Q: The target is a HEPN domain-containing protein from Bacteroidota.

Target sequence: METKVRGLFEEAFQKLEAAGEELCRPEEDVVSFLVCKHSQAAIENFLKGYLLKNNIEPKDYSNISSLYNKCLELNSNFSEIDLSNFTCKSYKPDSRSCTSISKVSGCFDIAGNLNSFLKKEKAFI

Starting minibinder sequence: SPNYSFILYFEPVKSGDGPVWRVPESKLRELKALAEAASEEARRAFDDFEAAVRSGGFKIFSLLQKVIEALRAAERAREEAEQQ

In silico complex, binder last:
Amino acid sequence: METKVRGLFEEAFQKLEAAGEELCRPEEDVVSFLVCKHSQAAIENFLKGYLLKNNIEPKDYSNISSLYNKCLELNSNFSEIDLSNFTCKSYKPDSRSCTSISKVSGCFDIAGNLNSFLKKEKAFI
Amino acid sequence: SPNYSFILYFEPVKSGDGPVWRVPESKLRELKALAEAASEEARRAFDDFEAAVRSGGFKIFSLLQKVIEALRAAERAREEAEQQ
Repeated sequence: METKVRGLFEEAFQKLEAAGEELCRPEEDVVSFLVCKHSQAAIENFLKGYLLKNNIEPKDYSNISSLYNKCLELNSNFSEIDLSNFTCKSYKPDSRSCTSISKVSGCFDIAGNLNSFLKKEKAFI
Repeated sequence: SPNYSFILYFEPVKSGDGPVWRVPESKLRELKALAEAASEEARRAFDDFEAAVRSGGFKIFSLLQKVIEALRAAERAREEAEQQ
């Protein structure tokens, strides 16, 4: 349990870092879909790690919205994480919504804010 | 063409609780100068970005993107005026 939780969080950290490294490349070299994919993976793993830390099986929640809603049910402070700009859905890796830096930077911000929020909530201890 | 990518204004920093994204003070000053020289829209966007950076607020990348878009809009307006 504890090892699985830490594994989910560490994968989230790696994906968040990969998304940020892609965004930091020269604009003409940025592959916006990779930012989207990595940000989405980071968000999923953060939410799954939080659920598993609270003894809730993440497999029962098939998308980011369902994972988030369950986390919000457990801890109302999750309302600080604004998903309104989340346009990058996990089930379509070739999504048109991941075609511009403007659109994918919002997804990255959600992932980064979730990292900061979970650190503040002491979820990584 | 001018490159306003995020690489000029963010330096990711790893920590034991995940990566930490920082904006060096020198880059903040450079971006402020660019925004103030560019347009009122860019200056206002920069003020919002700077406030988020200093308070530890959310949406830092989205706010930076708004500054960059305003800088690009000011450049397009200048280029248009020069063609007329």

A: All structures and binding changes here are computational predictions, with no confirmation by measurement.

Q: What does the binder substitution P19I do?

A: Predicted binding is greatly reduced. In the parent, the best design so far, Pro19 sits on the second strand against the target's Phe13, Leu16 and Glu17. With isoleucine, no reliable complex is predicted, so the parent stays.

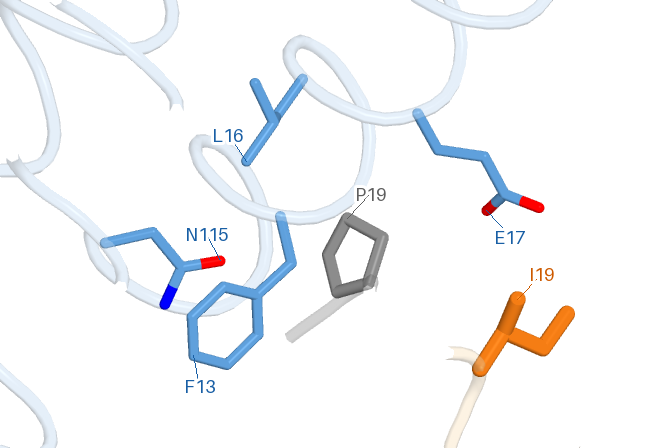
P19I is overlaid on the parent's pose, with the old side chain gray, the new one orange, and target Phe13, Leu16, Glu17 and Asn115 blue. Dashes in these pictures mark polar contacts in a single prediction; the text counts only contacts that most of the models share.

Q: And P19F?

A: This is a much poorer predicted binder. An aromatic ring could in principle suit the target's Phe13 and Leu16, but the variant cannot be placed with confidence. Hydrophobicity alone seems not to replace proline.

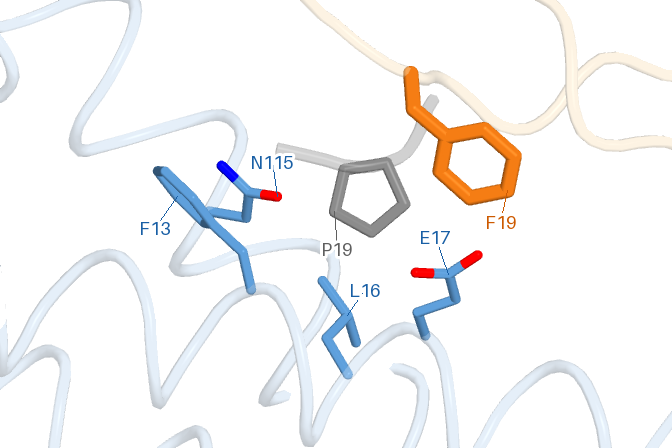
P19F is laid onto the parent's pose beside target Phe13, Leu16, Glu17 and Asn115.

Q: What about I7M, W21N and F61N together?

A: Predicted binding is sharply reduced, and the binding mode becomes uncertain. In the parent, loop residue Ile7 meets target Cys24, strand residue Trp21 covers target Gly20 and Phe108, and Phe61 on the third helix meets target Leu23, Phe108 and Asp109. Small polar asparagines probably cover this largely nonpolar surface badly, though no substitution is isolated.

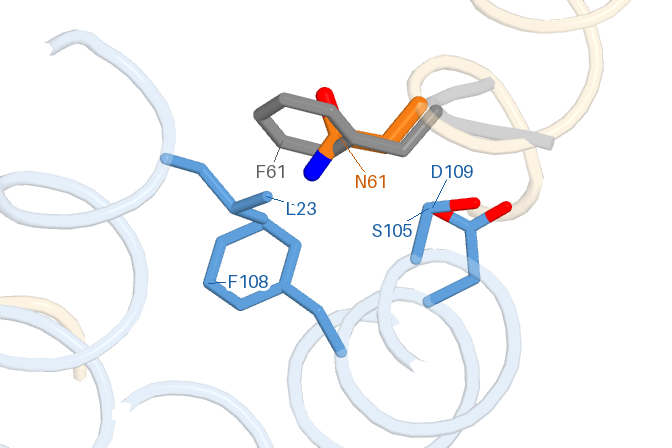
F61N is overlaid on the parent's pose near target Leu23, Ser105, Phe108 and Asp109.

Q: How does P19W fare?

A: It is a far poorer predicted binder, with no dependable placement. Three larger side chains give the same result, suggesting that the spot against target Leu16 and Glu17 needs proline's compactness or its restrained backbone.

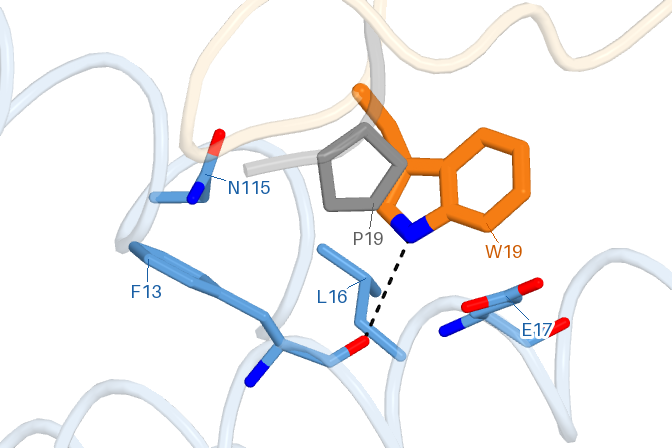
P19W is shown with target Phe13, Leu16, Glu17 and Asn115.

Q: What happens next door with G18T?

A: Predicted binding is reduced. The binder's loop residue Gly18 only grazes target Phe13 and Asn115, and the threonine variant has no trustworthy pose. The loop may need glycine's small size or backbone freedom.

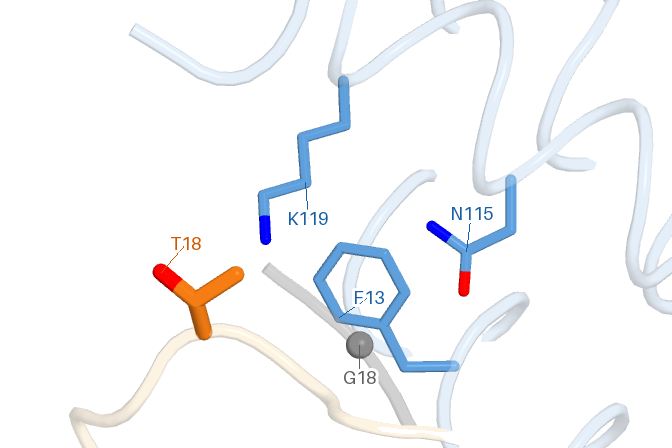
G18T is laid onto the parent's pose near target Phe13, Asn115 and Lys119.

Q: And K59N?

A: Predicted binding is improved, and this becomes the parent. The binder's loop residue Lys59 hardly reaches target Asp109 and Asn113, whereas Asn59 hydrogen-bonds to Asn113 through both backbone and side chain. The shorter amide may fit this polar partner better. Other contacts shift too: binder Phe58 gains target Glu80 and Ile81, the backbone bond to target Asn115 passes from binder Asp17 to Pro19, and binder Glu69 loses its bond to target Ser102.

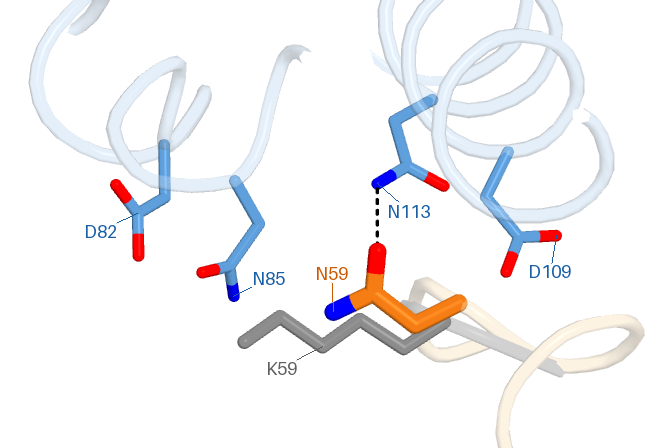
K59N is shown with target Asp82, Asn85, Asp109 and Asn113.

Q: What comes of a step combining G16P, F58V and N59F?

A: It gives a much better predicted binder, and all three loop substitutions carry forward. Phe59 trades the bonds to target Asn113 for packing against target Leu16, Phe108, Asp109 and Gly112, plausibly extending the hydrophobic interface. Val58 gives up Phe58's contacts with target Glu80, Ile81 and Asn113 and just brushes target Ser116. Pro16, like the glycine before it, skims target Arg6 and Phe13. This step cannot divide the credit among them.

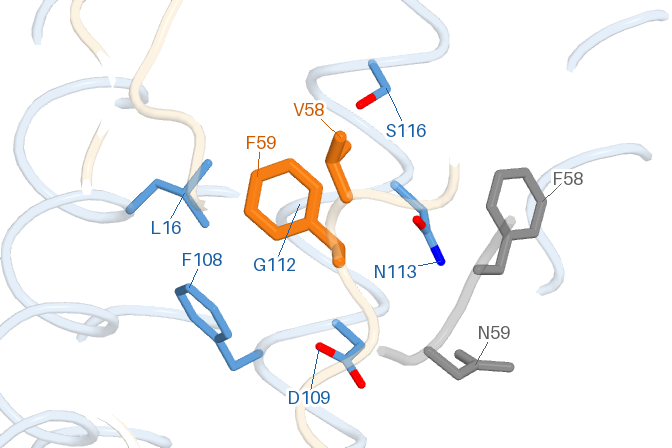
N59F and F58V are shown with the old binder laid onto the new pose, near target Leu16, Phe108, Asp109, Gly112, Asn113 and Ser116.

Q: What if V58F restores that phenylalanine?

A: Predicted binding is greatly reduced, so Val58 matters in this parent and stays. Phe58 rests against target Ser116 more fully than valine does. Elsewhere, binder Phe10 gains target Cys24 and binder Gln65 loses target Ser102. The bulkier ring may shift how the binder sits, but the contacts do not clearly explain so large a loss.

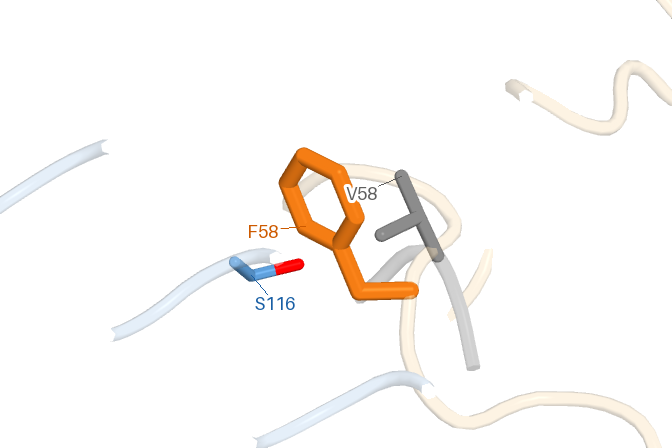
V58F is shown beside target Ser116.

Q: How about S5N, D17N and K66R?

A: The variant is a far poorer predicted binder, without a reliable complex. In the parent, loop residue Asp17 makes a backbone hydrogen bond to target Asn115 and lies against target Lys119 and Phe124. Binder Ser5 only skirts target Cys24, Arg25 and Pro26, and binder Lys66 has no steady contact. Losing a negative charge beside Lys119 is a possible cause, but the substitutions are not separated.

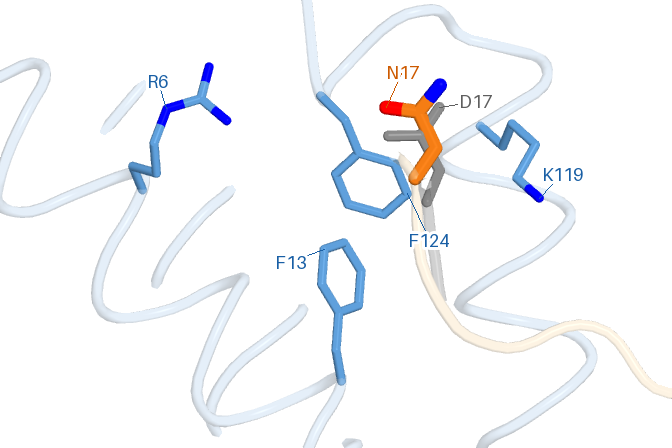
D17N is shown with target Arg6, Phe13, Lys119 and Phe124.

Q: What does Q65R do on the third helix?

A: Predicted binding is strongly reduced. Binder Gln65 lies against target Ile101 and Ser102. Arginine keeps only Ile101, and binder Phe6 loses its own contact with that residue. A long, charged side chain may be hard to accommodate beside this nonpolar contact.

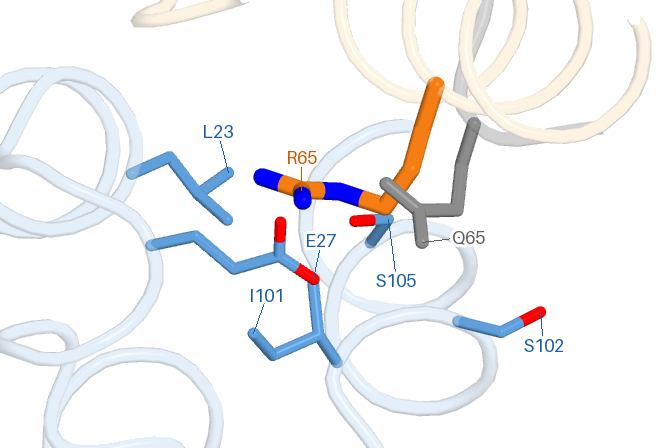
Q65R is shown with target Leu23, Glu27, Ile101, Ser102 and Ser105.

Q: And I7Y?

A: This is a better predicted binder and becomes the parent. Tyr7 keeps isoleucine's contact with target Cys24 and also reaches target Pro26. Nearby, binder Ser5 gains packing against Pro26 and a hydrogen bond to the backbone of target Glu27. Aromatic rings often pair well with proline, which may help settle the two loops together.

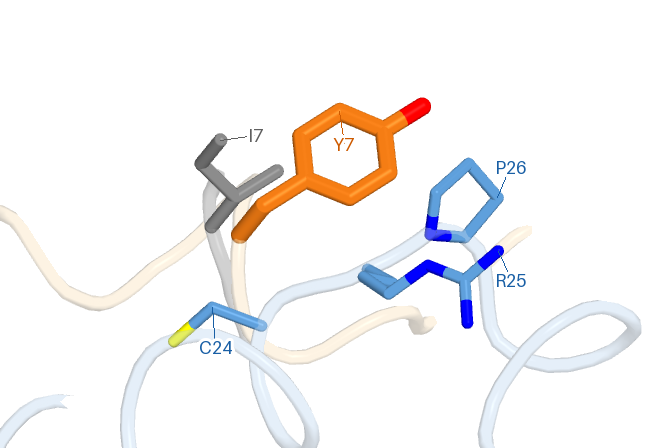
I7Y is shown with target Cys24, Arg25 and Pro26.

Q: What is the effect of S62H?

A: Predicted binding is essentially unchanged, so the parent keeps Ser62. On the third helix, both residues touch target Ser105 and make backbone and side-chain hydrogen bonds to target Asp109. Histidine appears to do the same job.

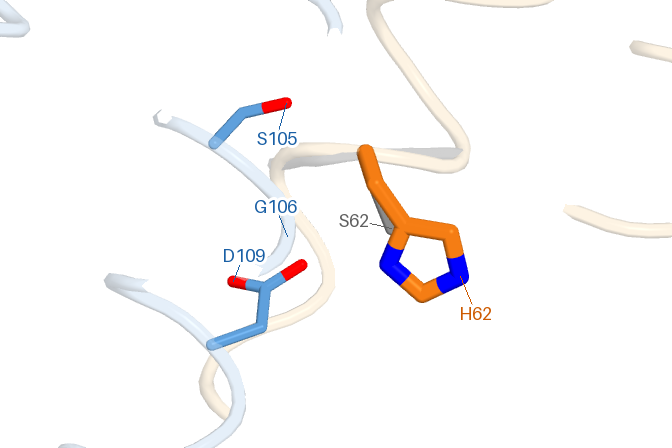
S62H is shown with target Ser105, Gly106 and Asp109.

Q: And Q65M?

A: Predicted binding is about unchanged, and Gln65 stays. Methionine keeps the contact with target Ser102 while losing Ile101. Set beside the arginine result, this suggests that an uncharged side chain of about glutamine's size suffices.

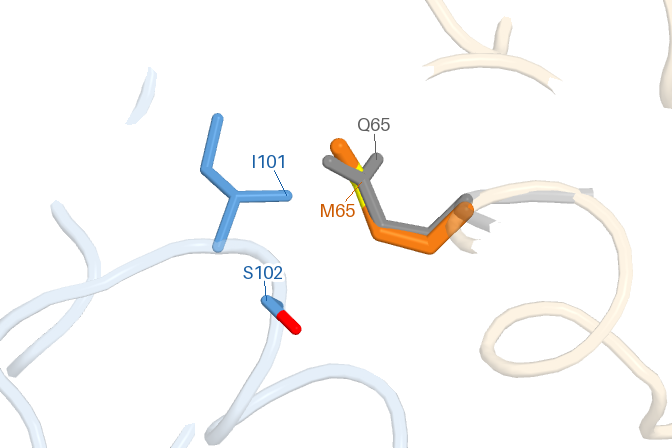
Q65M is shown with target Ile101 and Ser102.

Q: How does F61S fare?

A: It is a much poorer predicted binder. Ser61 keeps the backbone bond to target Asp109 and adds a side-chain bond, but the ring's packing against target Leu23, Cys24 and Phe108 disappears. An extra hydrogen bond apparently cannot repay that lost hydrophobic burial.

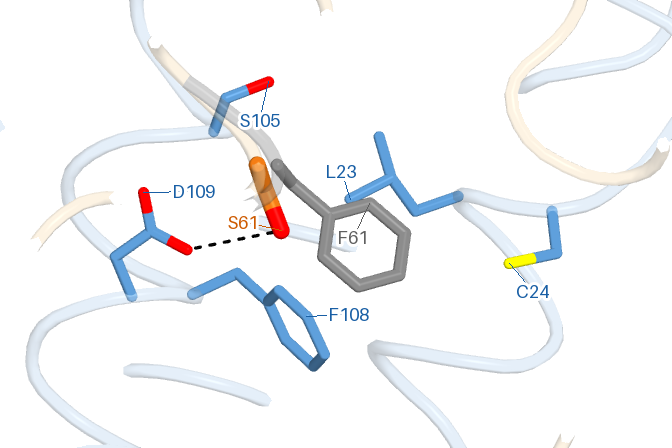
F61S is shown with target Leu23, Cys24, Ser105, Phe108 and Asp109.

Q: What about S5W, F59S and I60Y in one step?

A: Predicted binding is reduced, and none is kept. Where Ser5 meets target Pro26 and Glu27, Trp5 also reaches Val30 and Ile101, and bonds to the backbone of target Leu23 and Arg25 instead of Glu27. Tyr60 retains isoleucine's backbone bond to target Asp109. Ser59 gains bonds to target Asp109 and Asn113 but loses phenylalanine's contacts with Leu16 and Phe108. That lost packing may outweigh the gains, though no substitution is tested alone.

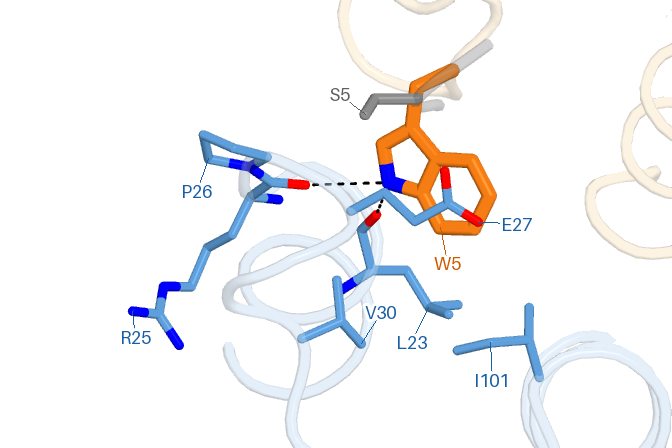
S5W is shown with target Leu23, Arg25, Pro26, Glu27, Val30 and Ile101.

Q: And W21V, S62L and R72K?

A: Predicted binding is greatly reduced, leaving no convincing pose. Valine is much smaller than the tryptophan covering target Gly20 and Phe108. Leucine cannot make serine's side-chain bond to target Asp109, and lysine may alter the salt bridge from binder Arg72 to target Glu27. Any of these could contribute.

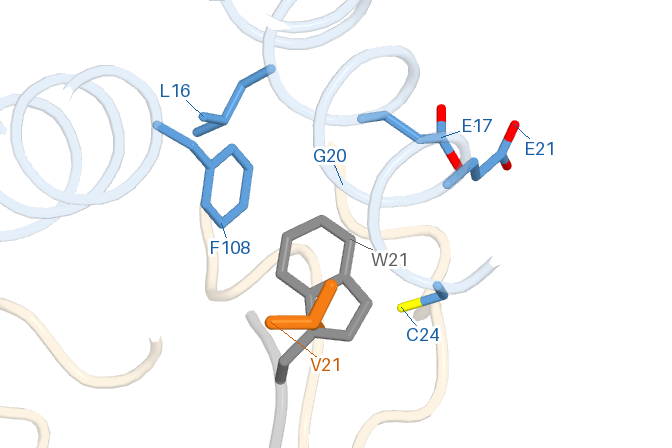
W21V is shown with target Leu16, Glu17, Gly20, Glu21, Cys24 and Phe108.

Q: Which design ranks highest overall?

A: The one carrying I7Y, G16P, F58V and K59F relative to the start. It is a far better predicted binder than the starting design, with a confidently modelled interface.

Final sequence: SPNYSFYLYFEPVKSPDGPVWRVPESKLRELKALAEAASEEARRAFDDFEAAVRSGGVFIFSLLQKVIEALRAAERAREEAEQQ

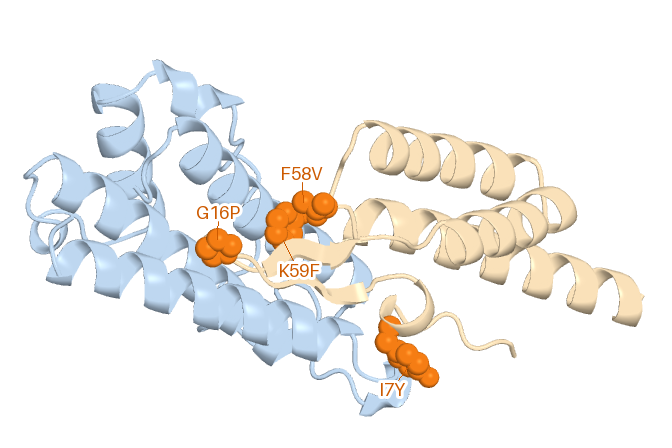
The final complex shows the target in pale blue and the binder in pale orange, with side chains that differ from the start as orange spheres.

Q: What does this target want from a binder?

A: The predictions favor aromatic cover for the target's helical surface at Leu16, Gly20, Leu23, Cys24, Phe108 and Gly112, supplied by binder Trp21, Phe59 and Phe61. Binder Phe6 and Tyr7 extend that cover to target Ile101 and Pro26.

Around it, the favored design offers hydrogen bonds to target Asp109 from the backbone of binder residues 60 to 62 and from serine at 62, where histidine also serves. Binder Lys14 and Arg72 pair with target Glu17 and Glu27, and binder Asp17 sits by target Lys119, though none of these is tested alone.

Elsewhere in the binder, the predictions favor glycine at 18, proline at 19, valine over phenylalanine at 58, and glutamine or methionine at 65. They disfavor added bulk at 18 and 19, arginine at 65, and trading the central aromatic rings for small polar side chains, even when those add hydrogen bonds.